# A minibinder on the RNA polymerase alpha subunit

The starting design is a 64-residue minibinder that rests two helices and their connecting loop against a largely helical site on the RNA polymerase alpha subunit of *Larkinella*.

The target sequence, possibly a single domain of the subunit: MQEELNLDQLRQKILRVSGTELIKLQSFLECEIQRRKQILGEIPAITLDQIPLRVQTRTTFYSVVRRRKICDLAEVGQLTLSETLALLKPADLQSLKSLNQRSYNELITELGKLNIPHDYISLWDQKMIHPKSITGAHSISSSDSVNN

The starting binder: MKKLSPEEFRKRMEDFLERYGEAEDNGLPDPPLPSYDDDLPEEKQKAMAEIEFDMLSAFFARRQ

The two are predicted to dock like this:
């Protein structure tokens, strides 16, 4: 199915969720927002143009970013790294990886030099597990127990 | 061996995006993104970058 969040589909799904499950969803959302705010507060105050990338790596990455914020190539470069990471979804870095593995690897290497938490970046490389029962505790299977 | 022109790069990008879309639809290995030398004059690299940026942006818009 589609990798992008469709707000109309989300609304329809939320309307079908029980009151108990809705409270759990609210908790999950609040926790994730706080986690991302904490990570973003630790990110250096730089623009994307300040990351030393080869031209094609920069261009490919900027094309992925533009999917979330319509602007020209130069305008993407003026975004801060913090703004950009707040805009990106897990599927966006997977798109970069599938378009150009070398560009993805270069970007990850340069972000590592900036002390971006490895866990933040690697979350988008992990295979998603669909929990069938959110109320039941489920064990993380072998490969998904590693968060890098 | 000829240098890659912007016109030839555009054609390679068109071929790439067709194959990339098919690979994504069918769960196949992704084809390589066409590349160009990063030691070319800045003006030529800028031309290639604009082509790539525009074509990828259009591709993403069509496939949401």
């Amino acid at each position: 199915m589609q990798e992008e969040l469709n707000l109309d589909q989300l609304r329809q799904k939320i309307l079908r969720v029980s009151g108990t499950e809705l409270i759990k969803l609210q908790s999950f959302l609040e926790c994730e927002i706080q986690r991302r705010k904490q990570i973003l507060g630790e990110i250096p105050a730089i623009t994307l143009d300040q990351i030393p990338l080869r031209v094609q790596t920069r261009t490919t990455f900027y094309s992925v970013v533009r999917r979330r914020k319509i602007c020209d190539l130069a305008e993407v470069g003026q975004l801060t790294l913090s703004e950009t990471l707040a805009l990106l979804k897990p599927a966006d870095l997977q798109s970069l990886k599938s378009l150009n593995q070398r560009s993805y690897n270069e970007l990850i290497t340069e972000l590592g030099k900036l002390n971006i938490p490895h866990d933040y970046i690697s979350l988008w490389d992990q295979k998603m597990i669909h929990p069938k029962s959110i109320t039941g505790a489920h064990s993380i299977s072998s490969s998904d127990s590693v968060n890098n | 061996m000829k240098k890659l022109s912007p016109e030839e790069f555009r054609k390679r990008m068109e071929d790439f995006l067709e194959r990339y879309g098919e690979a994504e639809d069918n769960g196949l290995p992704d084809p390589p993104l066409p590349s160009y030398d990063d030691d070319l004059p800045e003006e030529k690299q800028k031309a290639m970058a604009e082509i790539e940026f525009d074509m990828l942006s259009a591709f993403f818009a069509r496939r949401q």

Helix 2 supplies much of the interface. Its Q45 and A49 meet target V55 and T59, its E52 hydrogen-bonds to target Q56 and T60, and its F53 lies among target Y62, S63, R66, D72 and L73. The binder's loop passes target Q56 and pairs D38 with target R54, while helix 1 reaches target S98 and L99.

All structures and binding outcomes here are computational predictions, and none has been measured. Changes are always to the binder, and each variant is compared with its parent, the best design so far.

## Around target L99 and R67

What does Y20->F do in helix 1?

It is predicted to be neutral, so the parent stays. Phenylalanine still lies against target S98 and L99 but lacks the hydroxyl that hydrogen-bonds to S98. That bond apparently contributes little.

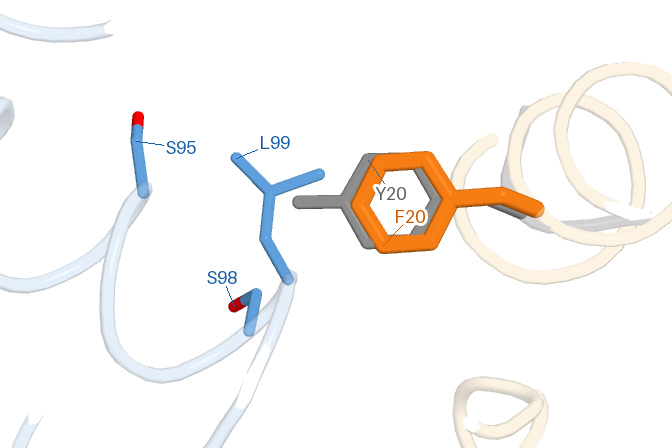
Y20->F beside target S95, S98 and L99, with the old side chain gray, the new one orange and target residues blue. Throughout, dashed lines are the polar contacts of just the one model drawn; the discussion ignores those that don't recur across predictions.

How do L17->V and F60->H fare together?

The calculation favors the pair, which becomes the parent. Neither side chain at binder position 17 makes a lasting target contact. H60 keeps the phenylalanine's contact with target R67 but leaves L99, which binder D30 and L33 now touch. D30 also trades its contact with target S98 for a hydrogen bond to S95, and binder Y20 loses its S98 bond and L99 contact. Neither change can be credited alone.

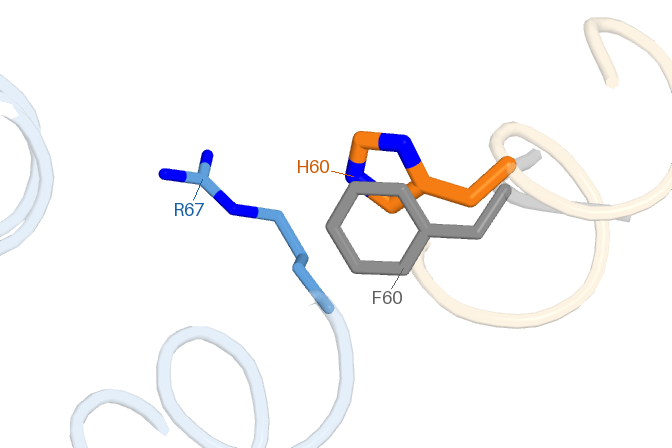
F60->H beside target R67, with the old binder superimposed on the new pose.

## Target R66, Q56 and R54

What follows from S57->N in helix 2?

The predicted effect is neutral, and serine is retained. S57 only grazes target R66, whereas the longer asparagine rests against it and forms a hydrogen bond. An added bond need not bring a gain, perhaps because polar groups must give up water to make it.

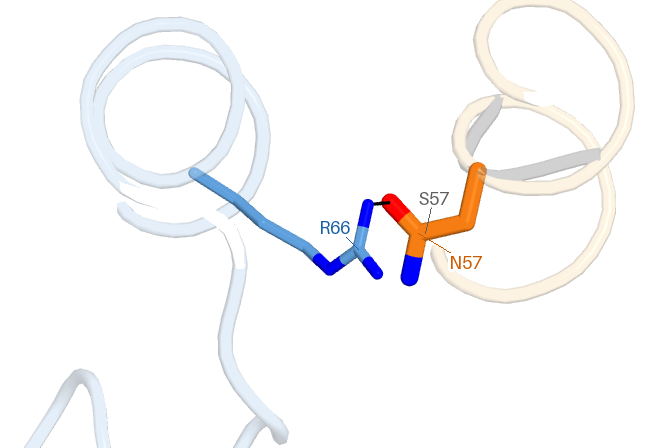
S57->N beside target R66.

What if S57->D is combined with Y36->T?

This variant is strongly disfavored by the calculation and is dropped. D57 forms a salt bridge with target R66. T36 hydrogen-bonds to target Q56 but lacks the tyrosine's packing there, and binder D38 stops packing against target R54. Losses in the loop may outweigh the new charge pair, though the two changes are not separated.

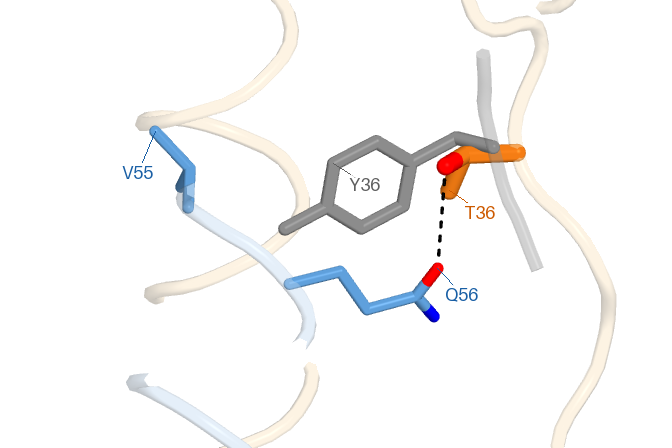
Y36->T beside target V55 and Q56.

How does the loop respond to D38->P?

The change is predicted to destabilize the complex, so D38 stays. In the parent, this aspartate forms salt bridges with target R54 and R102, which uncharged proline scarcely reaches. Hydrogen bonds from the binder's Y36 backbone and E52 to target Q56 also disappear. Lost charge pairing is a likely cause, and proline's constrained backbone may add to it.

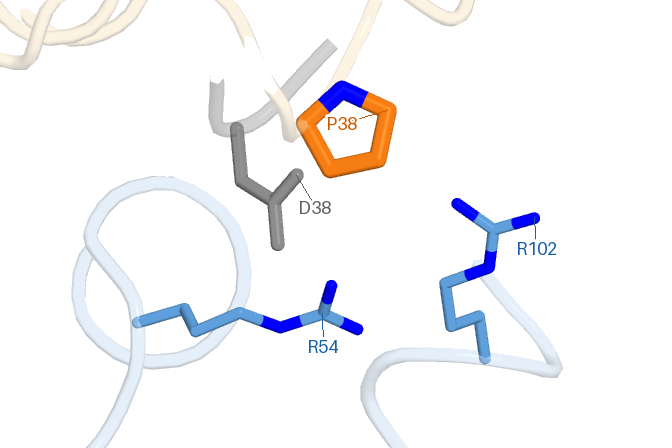
D38->P with target R54 and R102.

And D38->H at the same position?

Histidine is predicted to be strongly deleterious and is not kept. Mostly uncharged at neutral pH, it merely brushes target R54 and replaces neither salt bridge. Contacts around target L99 rearrange as well. Both replacements suggest that these arginines want a negative partner.

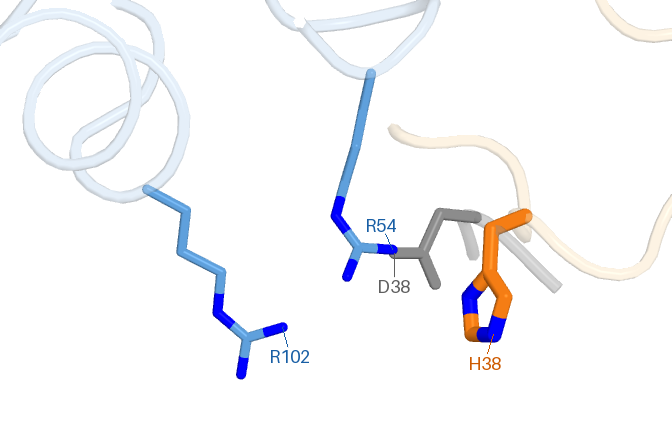
D38->H with target R54 and R102.

## The target surface from Y62 to L73

What happens with L33->F and F53->L?

The calculation strongly disfavors the pair, and the parent stands. Binder L33 ordinarily touches target T60 and L99 and shares a backbone hydrogen bond with L99, while binder F53 spans target Y62, S63, R66 and L73. The variant cannot be placed reliably, so its contacts are unknown. Crowding at position 33 and poorer filling at 53 are both possible.

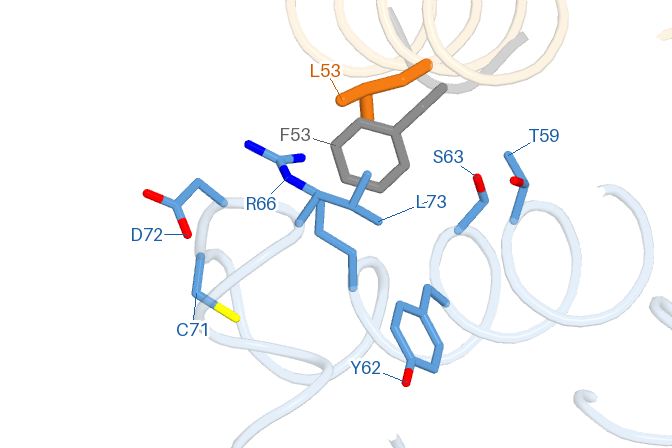
F53->L near target Y62, S63, R66 and L73, with the variant superimposed on the parent's pose.

What does reversing a charge with E50->R do?

It is predicted to stabilize the complex and is carried forward. The glutamate has no consistent target partner, but arginine forms a salt bridge with target D72 and touches L73. Binder F53 also gains contact with D72. A long, positive side chain seems to suit this acidic spot at the edge of the interface.

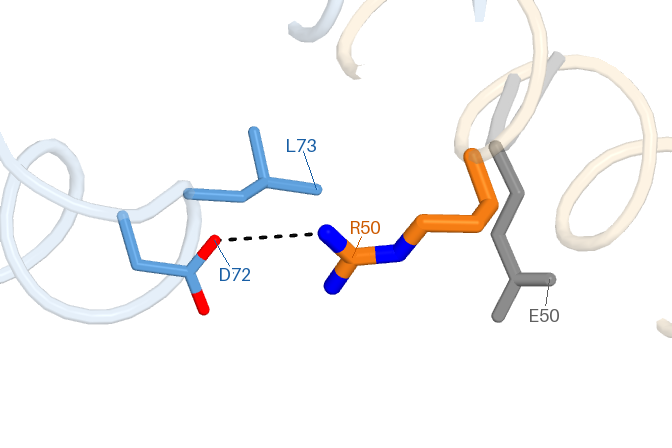
E50->R with target D72 and L73.

How does A61->D fare, farther along helix 2?

This change is predicted to be beneficial and joins the parent. Where alanine makes no lasting contact, aspartate forms a salt bridge with target R66, and the binder's S57 backbone gains a hydrogen bond to the same arginine. Binder D30 lets go of target S95 and L99, but the interactions at R66 appear to be worth more.

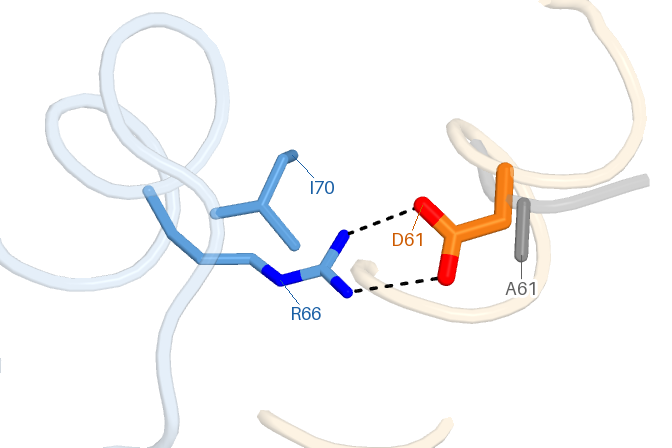
A61->D with target R66 and I70.

What comes of pairing F53->Y with S57->W?

The pair is predicted to destabilize the complex greatly and is discarded. Y53 keeps the phenylalanine's neighbors and adds hydrogen bonds to target R66 and the C71 backbone. W57 lies against target R66 and I70 but forfeits serine's hydrogen bonds to R66. Binder R50 loses its salt bridge to target D72, and binder L56 leaves target S63. Added bulk may displace the helix, costing more than is gained by the new contacts or by separating binder D54 from the similarly charged D72.

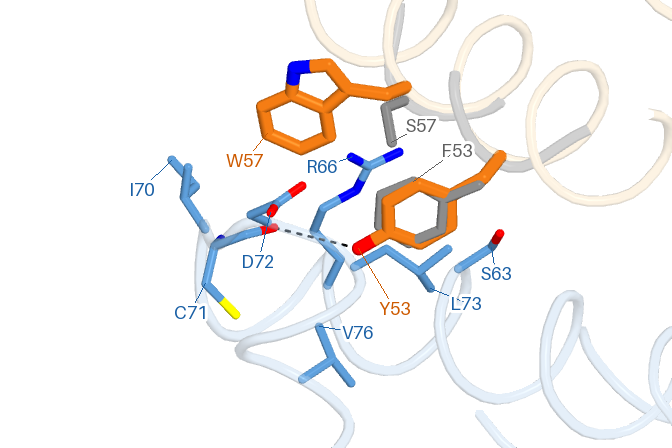
F53->Y and S57->W near target R66, I70, C71 and D72.

## Around target V55, Q56 and T60

What is the effect of L33->Y with Q45->E?

The variant is disfavored by the calculation, leaving the parent unchanged. E45 touches target V55 as glutamine does. Y33 hydrogen-bonds to target T60 and meets N100, but gives up leucine's packing and its backbone bond to target L99. Binder A49 also loses target T59, and binder S57 loses its bonds to target R66. The contacts point toward position 33, although the new charge at 45 could contribute.

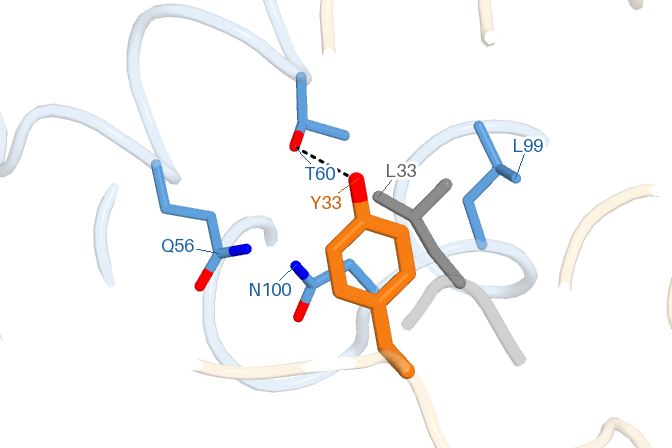
L33->Y among target Q56, T60, L99 and N100.

How does F9->I in helix 1 turn out?

It is predicted to be strongly deleterious, so F9 remains. Phenylalanine only skims target Q56, and isoleucine has no persistent target contact. Yet the binder shifts, losing the backbone bonds from its P34 and Y36 to Q56 and the packing of its D38 against target R54. F9 may support the loop from within the binder.

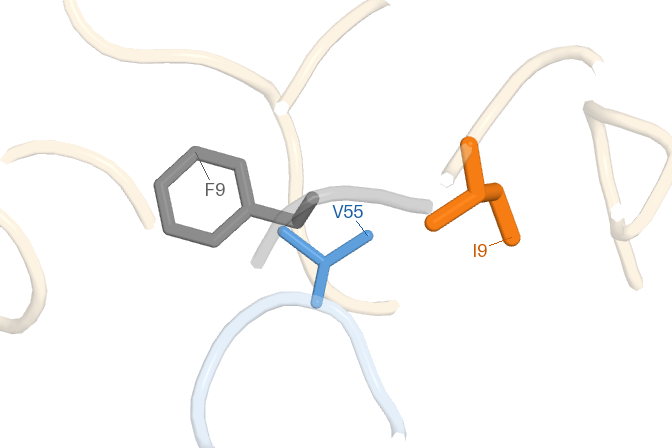
F9->I near target V55, with the old binder superimposed on the new pose.

What about D30->L and Y36->T, both in the loop?

The calculation strongly disfavors them, and neither is kept. In the parent, D30 makes only glancing contact with target S98, while Y36 holds target Q56 through packing and a backbone bond. No dependable pose emerges to explain the result. Y36->T is common to this and an earlier strongly disfavored variant, which casts suspicion on it without isolating it.

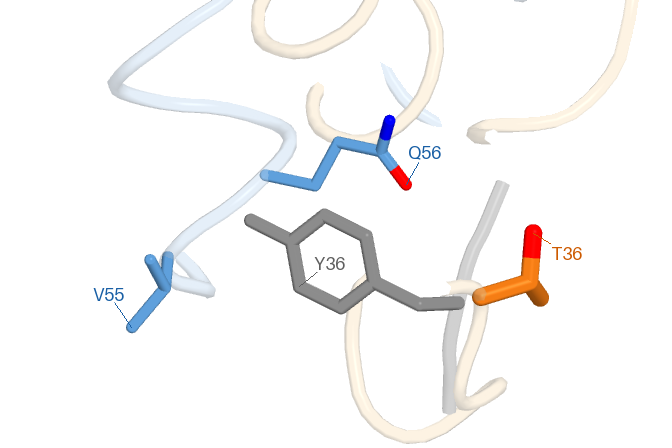
Y36->T near target V55 and Q56, with the variant overlaid on the parent's pose.

## Along the binder's helix 2

What does Q45->I do opposite target V55?

A large destabilization is predicted, and glutamine stays. Q45 rests against that valine, so a hydrophobic replacement might seem a natural match, but the variant has no trustworthy placement. Isoleucine branches close to the backbone and may fit less easily than flexible glutamine or glutamate, both of which reach V55.

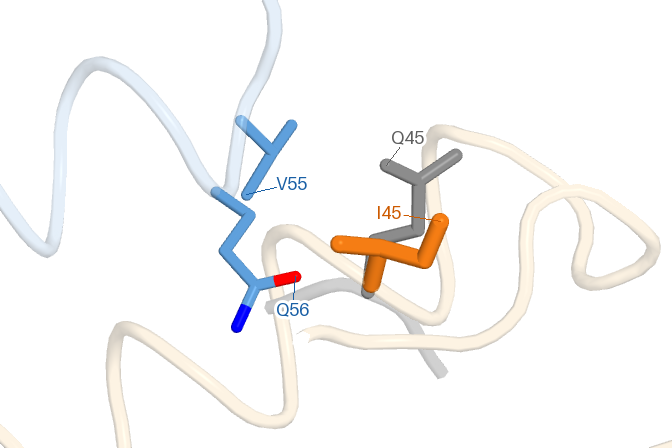
Q45->I near target V55 and Q56, with the variant overlaid on the parent's pose.

And A49->L, one helical turn along?

It is strongly disfavored by the calculation and is set aside. Alanine's methyl group sits against target T59, whereas the leucine variant's position on the target is uncertain. Plausibly the helices approach too closely here to admit a larger side chain.

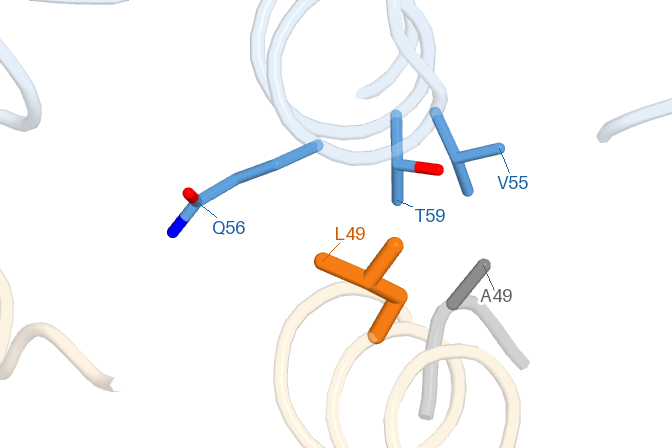
A49->L near target V55, Q56 and T59, with the variant overlaid on the parent's pose.

What does F53->Y do by itself?

It is predicted to be neutral, and the parent keeps F53. Tyrosine preserves the ring's packing and adds a hydrogen bond to the target's C71 backbone, while the binder's S57 backbone loses its bond to target R66. The earlier double change therefore probably suffers from S57->W, alone or in combination with tyrosine.

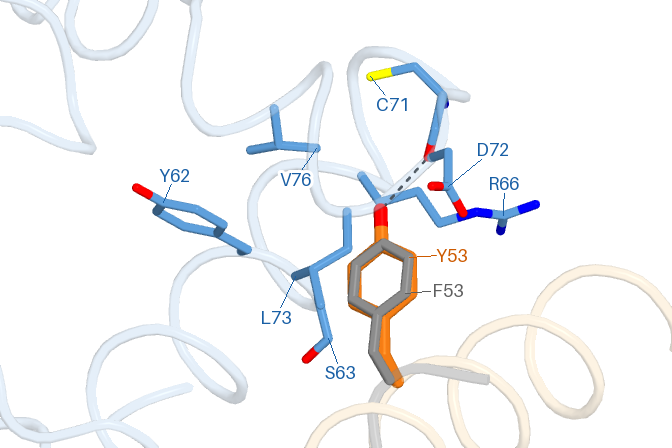
F53->Y among target Y62, S63, R66, C71, D72 and L73.

## The whole interface

The best design carries L17->V, E50->R, F60->H and A61->D. The calculation strongly favors it over the start and models its interface with confidence.

Its sequence: MKKLSPEEFRKRMEDFVERYGEAEDNGLPDPPLPSYDDDLPEEKQKAMARIEFDMLSAFHDRRQ

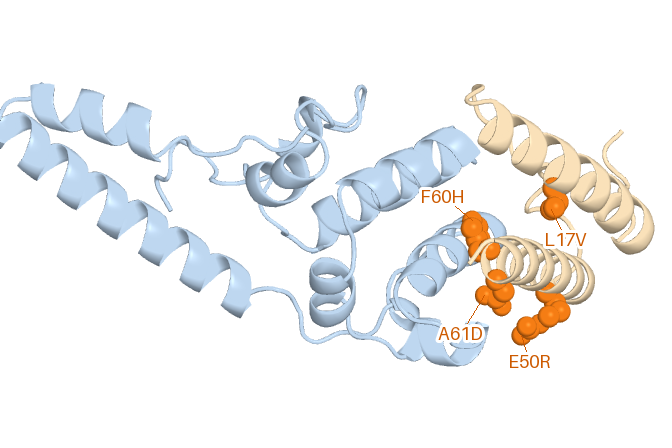
The final complex, with the target pale blue, the binder pale orange and side chains that differ from the start as orange spheres.

The predictions favor a binder that complements the target's charges: aspartate at 38 for target R54 and R102, arginine at 50 for target D72, and aspartate at 61 for target R66. On helix 2 they favor phenylalanine or tyrosine at 53, a small residue at 49, an unbranched one such as glutamine at 45, and a modest polar one at 57. Binder E52, never varied, bonds to target Q56 and T60.

They also favor preserving the loop's backbone bonds to target Q56 and L99, which appears to mean keeping binder F9 and probably L33 and Y36. The changes to avoid are removing the charge at 38, branching near the backbone at 45, and adding bulk at 49 or, probably, a large ring at 57. An extra side-chain hydrogen bond alone offers little predicted gain.